Fitting a nanobody to an Actinomycetes ATPase

The surface this nanobody covers on its target, an ATPase from Actinomycetes, runs from a short helix through a glycine loop into a strand, with aromatic side chains and another helix nearby. All structures and binding effects here are computed rather than measured.

The target: MSTTKRYVVTRRIHAAPQDVFRVLADPARHKDTEPGDWVRDAIDPQPITDTGQIFAINMFLEQAGGHYVMHNRVTEYDEDRTIAWEPGLLDDAGNHSPGGWFWRYDLQPDGDATAVTLTYDWTDTPQSFADQIGGMPPFPEQFIAESLATLDRAVR

The starting nanobody, which is our first working design: EVQLVESGGGLVQPGGSLRLSCAASGYTSSIDVMGWYRQAPGKGREFVAAINRGGDTYYADSVKGRFTISRDNSKNTVYLQMNSLRAEDTAVYYCAAKRGREFFFEYWGQGTQVTVSS

Backbone model:
Amino acid sequence: MSTTKRYVVTRRIHAAPQDVFRVLADPARHKDTEPGDWVRDAIDPQPITDTGQIFAINMFLEQAGGHYVMHNRVTEYDEDRTIAWEPGLLDDAGNHSPGGWFWRYDLQPDGDATAVTLTYDWTDTPQSFADQIGGMPPFPEQFIAESLATLDRAVR
Amino acid sequence: EVQLVESGGGLVQPGGSLRLSCAASGYTSSIDVMGWYRQAPGKGREFVAAINRGGDTYYADSVKGRFTISRDNSKNTVYLQMNSLRAEDTAVYYCAAKRGREFFFEYWGQGTQVTVSS
Repeated sequence: MSTTKRYVVTRRIHAAPQDVFRVLADPARHKDTEPGDWVRDAIDPQPITDTGQIFAINMFLEQAGGHYVMHNRVTEYDEDRTIAWEPGLLDDAGNHSPGGWFWRYDLQPDGDATAVTLTYDWTDTPQSFADQIGGMPPFPEQFIAESLATLDRAVR
Repeated sequence: EVQLVESGGGLVQPGGSLRLSCAASGYTSSIDVMGWYRQAPGKGREFVAAINRGGDTYYADSVKGRFTISRDNSKNTVYLQMNSLRAEDTAVYYCAAKRGREFFFEYWGQGTQVTVSS
């Protein structure tokens, strides 16, 4: 059976949509929005202001041989409402080739708080690549919930 | 291009040892990370161990304390010393390599069979 491959988790974060979005749109803050030591410092970070921007993050994953750099292309930008990016390979000519998975945050005002929905989708990740890295995603759905809890702490 | 050739697989009794080798040839100057993955029948490919150019090593939890990865940069060769082998270590072992600080492994060997049986 072929199915959409995604985790979708929602958390009510006690901050205004603008404050949540500002953290998500700032690659320099991304190391503070994920649990563990997977996401590290951004490389020459610039605020995200539109689709098509590429931002680079130092990453750590043992099955990648430790340190690597991931290049993320912004695919959705609707200020204070939606932001999304797709990790991929950036070649020397500046062409970004996505790996077929993405992160997407949707922000819905909820009184003095925000309902933040995080979608992690790997539907379009080629099976041959998923096999090479030991499967996608490299984490359970609980990691996505932990990611939102970490974001909650970072925005406060 | 880069070619990877594994050797050293075979049949061994539980508790035994094997040493795998993977020789890289071709345009090897850009290779940073080399490692080992394994695949048992009907299962996905599983990370085993990796080593970077600087000598940092990483292991799957299932093999820590039993397997040791090492590298001879002058020969572009990576080794996997496998001790205290168990039936669950039975798999085809693949050598892999990637350039620089890329996430994706670009080069893969043909694999070598390791069978652990009483």

Numbering runs sequentially along each chain and follows no antibody scheme. Every swap is in the binder.

1. How does Lys98Ile/Phe104Met change predicted binding? It erodes it badly. In the binder's CDR3, Lys98 hydrogen-bonds to the backbone of target Ala64, and Phe104 rests against target Trp101 and Phe129. Isoleucine cannot make that bond, but the variant has no reliable pose and neither swap can be singled out.

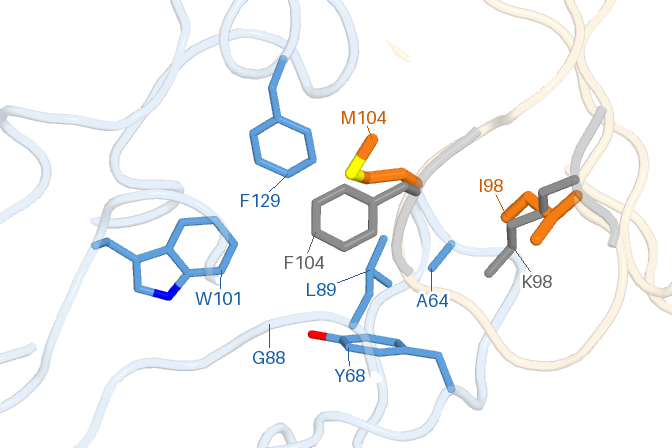
Lys98Ile/Phe104Met near target Ala64, Trp101 and Phe129, with old side chains gray, new ones orange and target residues blue. Here and below, any dashes link polar atoms that lie close in one sampled model; the discussion ignores those that don't recur across predictions.

2. True or false: Ala50Glu changes predicted binding very little? False; it deteriorates sharply. Binder Ala50, in CDR2, only grazes target Gly65, and the variant finds no convincing pose. A long, charged side chain may be hard to fit so near the target's backbone and its acidic Glu62.

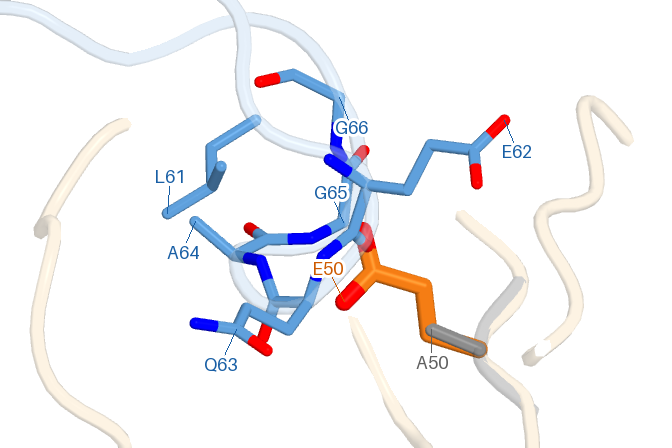
Ala50Glu laid onto the earlier design's pose, beside target Leu61 through Gly66.

3. Would trading the working design for Phe103Trp improve predicted binding? No, it's a lateral change. This CDR3 position keeps target Tyr68, Met70 and Trp101, exchanging Ala64 and Ile133 for Gly88, Leu89 and Phe129. Binder Phe104 also loses target Trp101. The larger ring seems to rearrange contacts without net benefit, so Phe103 stays.

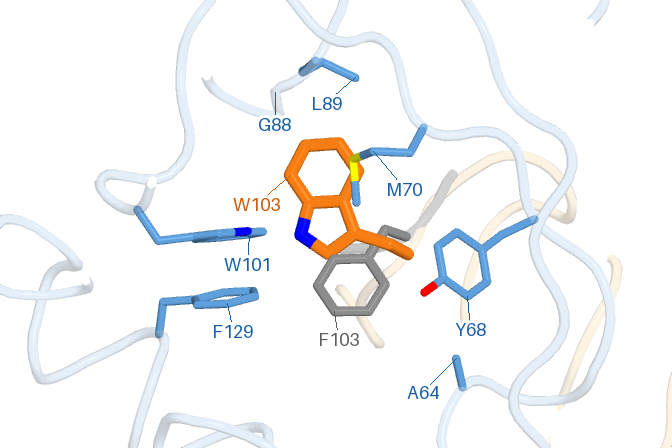
Phe103Trp among target Tyr68, Met70, Leu89, Trp101 and Phe129.

4. If the budget covers only variants predicted to bind better, does Phe105His qualify? It doesn't; modelled binding goes down. Binder Phe105 in CDR3 leans on target Ala64, while the smaller, more polar histidine holds no lasting contact. Binder Phe104 picks up target Leu89, apparently too little to compensate.

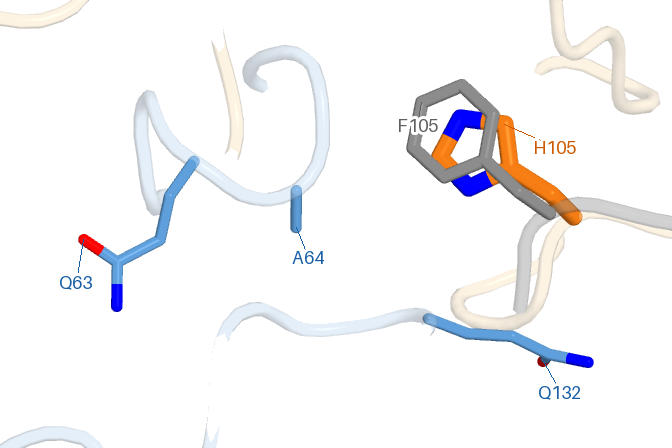
Phe105His near target Gln63, Ala64 and Gln132.

5. Is Phe104Asn predicted to improve on the working design? Yes, an improvement. Asparagine gives up target Trp101, keeps Phe129 and hydrogen-bonds to Gln132. Binder Phe105 gains a backbone-to-backbone bond with that same glutamine, and binder framework Tyr37 reaches target Gly134. A small amide plausibly lets CDR3 settle against this helix. The variant becomes the working design.

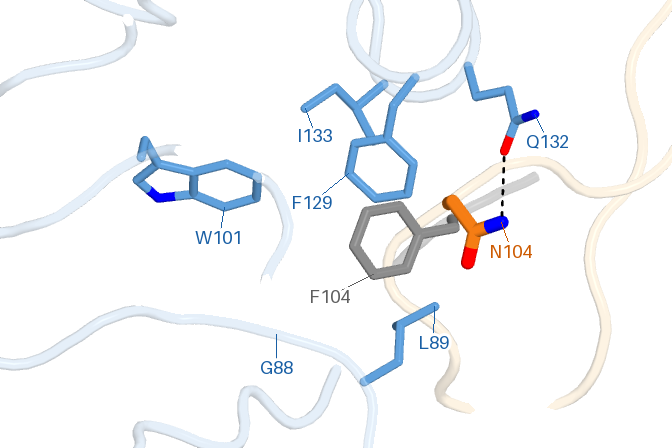
Phe104Asn near target Trp101, Phe129, Gln132 and Ile133.

6. What does Asn104Asp do to predicted affinity? Affinity decreases. Aspartate still meets target Phe129, but the bond to Gln132 disappears, along with binder Phe105's backbone bond and binder Tyr37's contact with target Gly134. The shape is nearly unchanged, so the likely cause is the new charge or the missing hydrogen-bond donor.

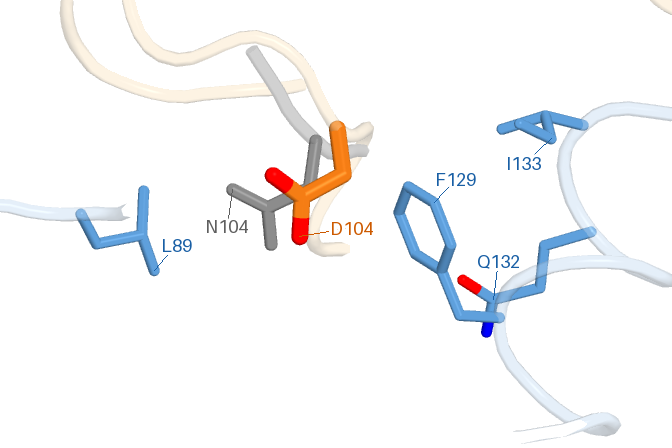
Asn104Asp beside target Phe129, Gln132 and Ile133.

7. How does Phe105Met affect modelled binding? It weakens it severely. Methionine loses both the contact with target Ala64 and the backbone bond to Gln132, which it now only brushes. Binder Tyr37 also leaves target Gly134. With histidine faring poorly too, the rigid, nonpolar phenyl ring may be what holds this stretch in position.

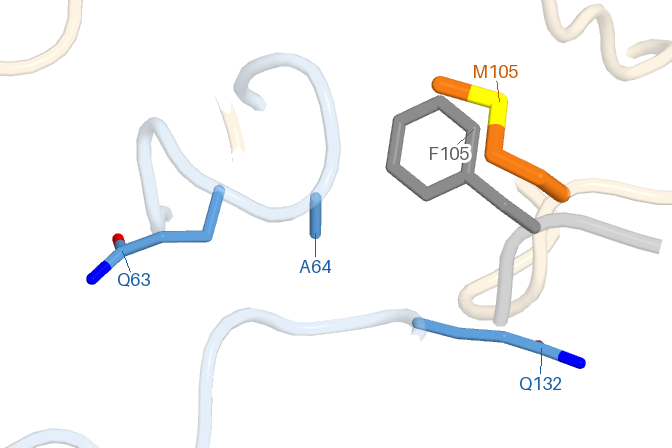
Phe105Met near target Gln63, Ala64 and Gln132.

8. True or false: Tyr59Trp makes little difference to predicted binding? False; it deteriorates. Binder Tyr59 in CDR2 scarcely reaches target Glu62. With tryptophan, its backbone hydrogen-bonds to that residue, but binder Val33 in CDR1 loses target Gly65. The bulkier ring may shift the binder, and an extra hydrogen bond evidently guarantees nothing.

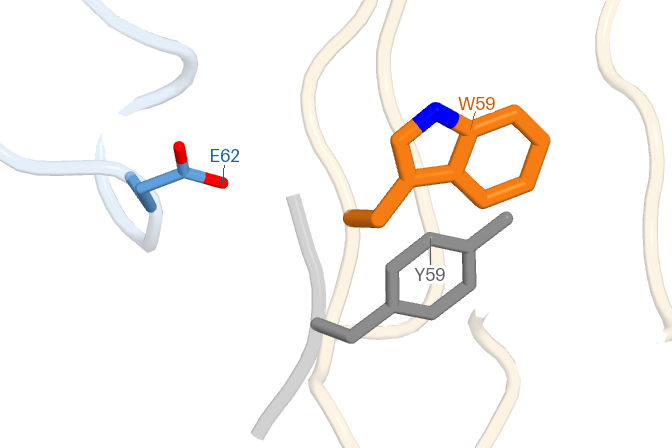
Tyr59Trp beside target Glu62.

9. Would moving to Tyr58Arg/Arg101Ser improve predicted binding? No, it's a major setback. Binder Tyr58 in CDR2 lies across target Phe60, Glu62, Gly65 and Gly66. Binder Arg101 in CDR3 touches and hydrogen-bonds to target His67, and pairs backbones with Val69. The variant has no dependable pose, and this result alone cannot divide the blame.

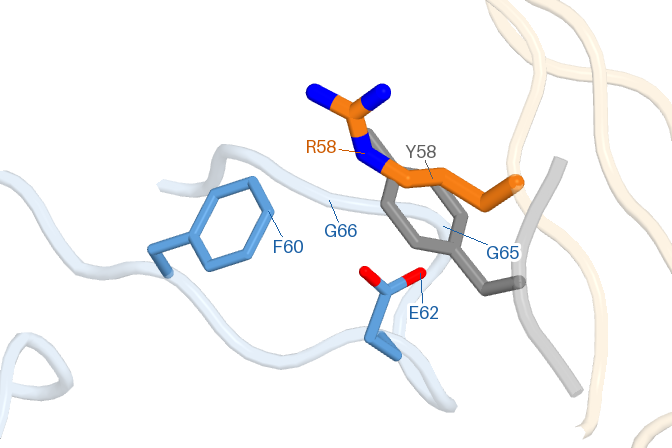
Tyr58Arg with target Phe60, Glu62, Gly65 and Gly66.

10. Does Asn104Leu earn a place in a budget reserved for predicted gains? It doesn't; modelled binding drops. Leucine touches target Phe129 and Gln132, but its side chain cannot hydrogen-bond. As with aspartate, binder Phe105 loses its backbone bond and binder Tyr37 loses target Gly134. Similar size seems no substitute for a neutral amide.

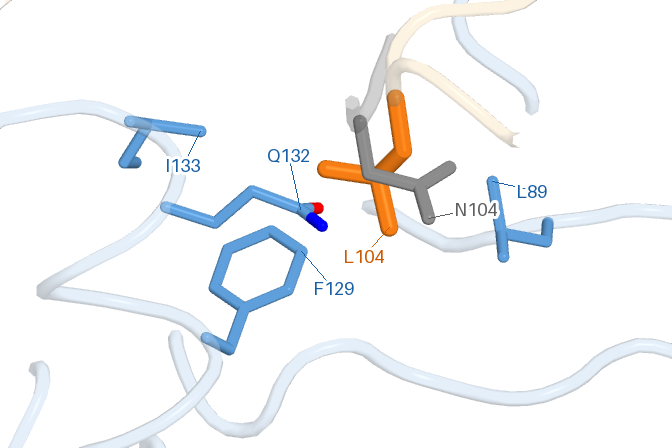
Asn104Leu beside target Phe129, Gln132 and Ile133.

11. Is Gly54Ser expected to outdo the working design? No, they are roughly equal. Neither glycine nor serine at this CDR2 position keeps in touch with the target, which probably explains the indifference. Gly54 stays.

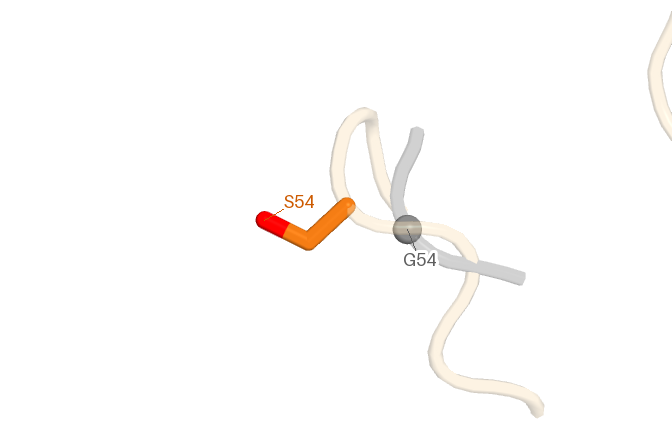
Gly54Ser, with no target residue close enough to draw.

12. What is the predicted effect of Glu102His/Phe103Leu on affinity? Affinity increases. In CDR3, leucine keeps phenylalanine's contacts with target Tyr68, Met70, Trp101 and Ile133. Histidine skims target Tyr68, where glutamate skimmed Tyr68 and Leu89. Binder Lys98 gains contact with target Ala64, while binder Arg101 loses its bond to target His67. These modest shifts don't clearly explain the gain, and neither swap can take sole credit. Both enter the working design.

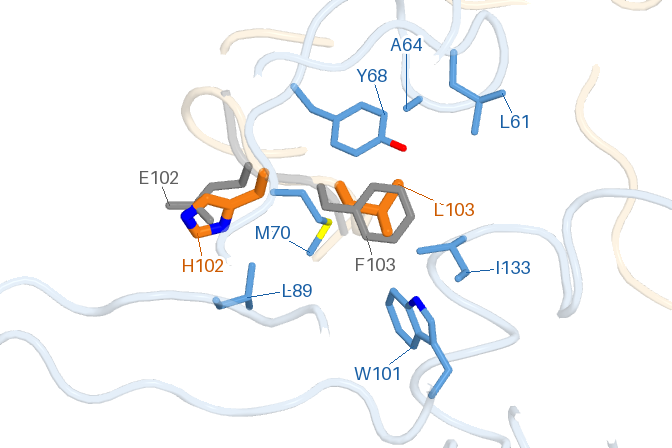
Glu102His/Phe103Leu among target Tyr68, Met70, Leu89, Trp101 and Ile133.

13. How does Tyr59Trp/Phe105His change computed binding? It erodes it heavily. Binder Tyr59 lightly touches target Glu62, and binder Phe105 engages target Ala64 and Gln132, but the variant cannot be placed with confidence. Each swap was unfavorable alone in an earlier design, so their costs may be adding up.

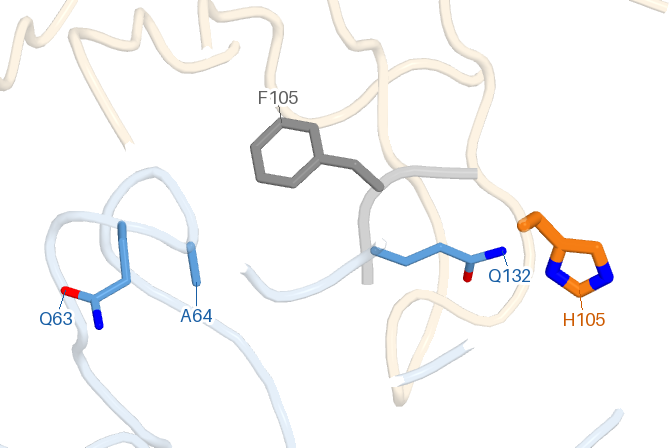
Phe105His laid onto the earlier design's pose, near target Gln63, Ala64 and Gln132.

14. True or false: Ala50Val hardly changes predicted binding? False; it improves. Valine retains alanine's faint contacts with target Glu62 and Gly65 and adds one with Gln63. Nearby, binder Asn52 gains a hydrogen bond to the backbone of target Gly65. A compact nonpolar group may steady CDR2 where glutamate was too long or too charged. Val50 joins the working design.

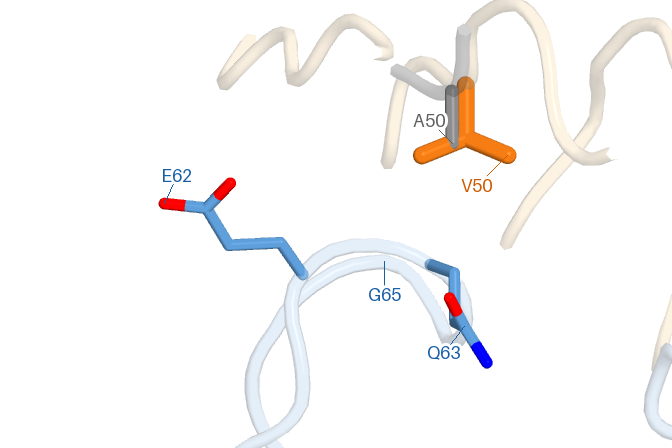
Ala50Val beside target Glu62, Gln63 and Gly65.

15. Would adopting Arg101Ser improve modelled binding? No, it's a sideways move. In the working design, binder Arg101 again hydrogen-bonds to target His67, and it lies against His67 and Val69. Serine keeps only the backbone pairing with Val69, suggesting the arginine side chain adds little. That casts suspicion on Tyr58Arg in variant 9, although the surrounding design has since changed. Arg101 stays.

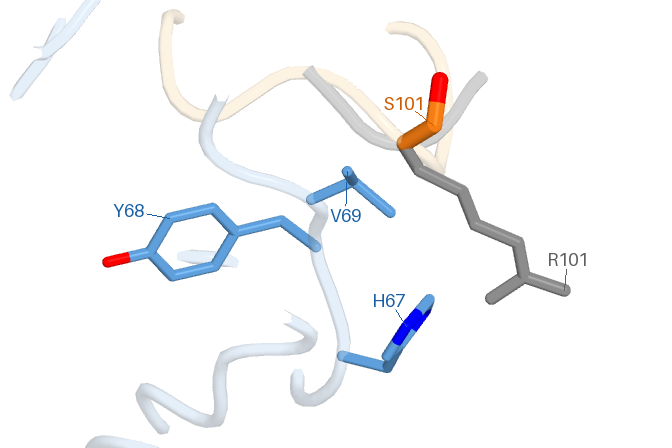
Arg101Ser alongside target His67, Tyr68 and Val69.

16. On a budget for predicted improvements only, does Gly54Ser/Arg101Ser qualify? It doesn't; modelled binding is flat. Binder Ser54 stays clear of the target, binder Ser101 keeps just the backbone bond to target Val69, and binder Val50 sits more firmly against target Gln63. Swaps that made little difference separately make little together, and the working design stands.

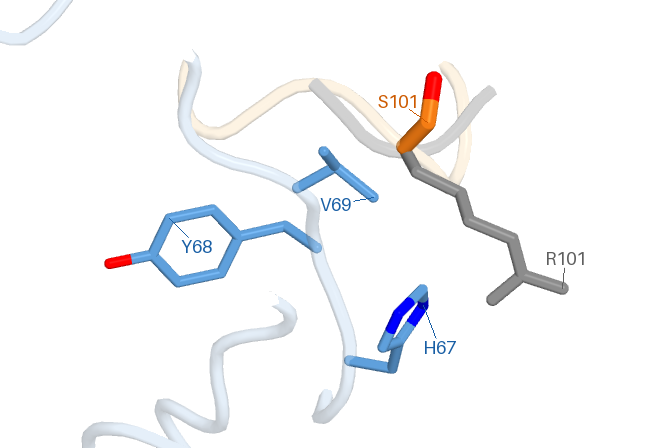
Arg101Ser in the double variant, alongside target His67, Tyr68 and Val69.

The best design overall is variant 14, carrying Ala50Val/Glu102His/Phe103Leu/Phe104Asn. It is predicted to bind far better than the starting nanobody, though confidence in its modelled interface is only moderate.

Its sequence: EVQLVESGGGLVQPGGSLRLSCAASGYTSSIDVMGWYRQAPGKGREFVAVINRGGDTYYADSVKGRFTISRDNSKNTVYLQMNSLRAEDTAVYYCAAKRGRHLNFEYWGQGTQVTVSS

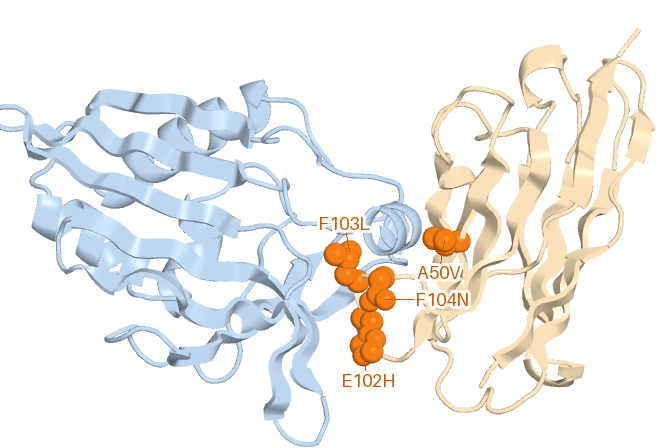
The whole final complex, with the target pale blue, the binder pale orange and side chains that differ from the start as orange spheres.

So what does this target want? At its Phe129 and Gln132 helix, the predictions favor a neutral amide at binder position 104, flanked by phenylalanine at 105, with framework Trp108 also against the glutamine. The target patch of Tyr68, Met70, Trp101 and Ile133 takes a hydrophobic residue at binder 103. Leucine serves there, in company with His102, and tryptophan brings no predicted gain.

Along target Gln63 to Gly65, the models favor hydrogen bonds to the backbone, supplied by binder Tyr37, Lys98 and Asn52, with a small nonpolar valine at binder 50. Binder Tyr58 and Lys98 look worth keeping, though neither was changed alone. Binder 101 pairs with the target strand through its backbone and tolerates serine, as does the outlying position 54.

In the binder, the predictions argue against glutamate at 50, tryptophan at 59, histidine or methionine at 105, and aspartate, leucine or the original phenylalanine at 104.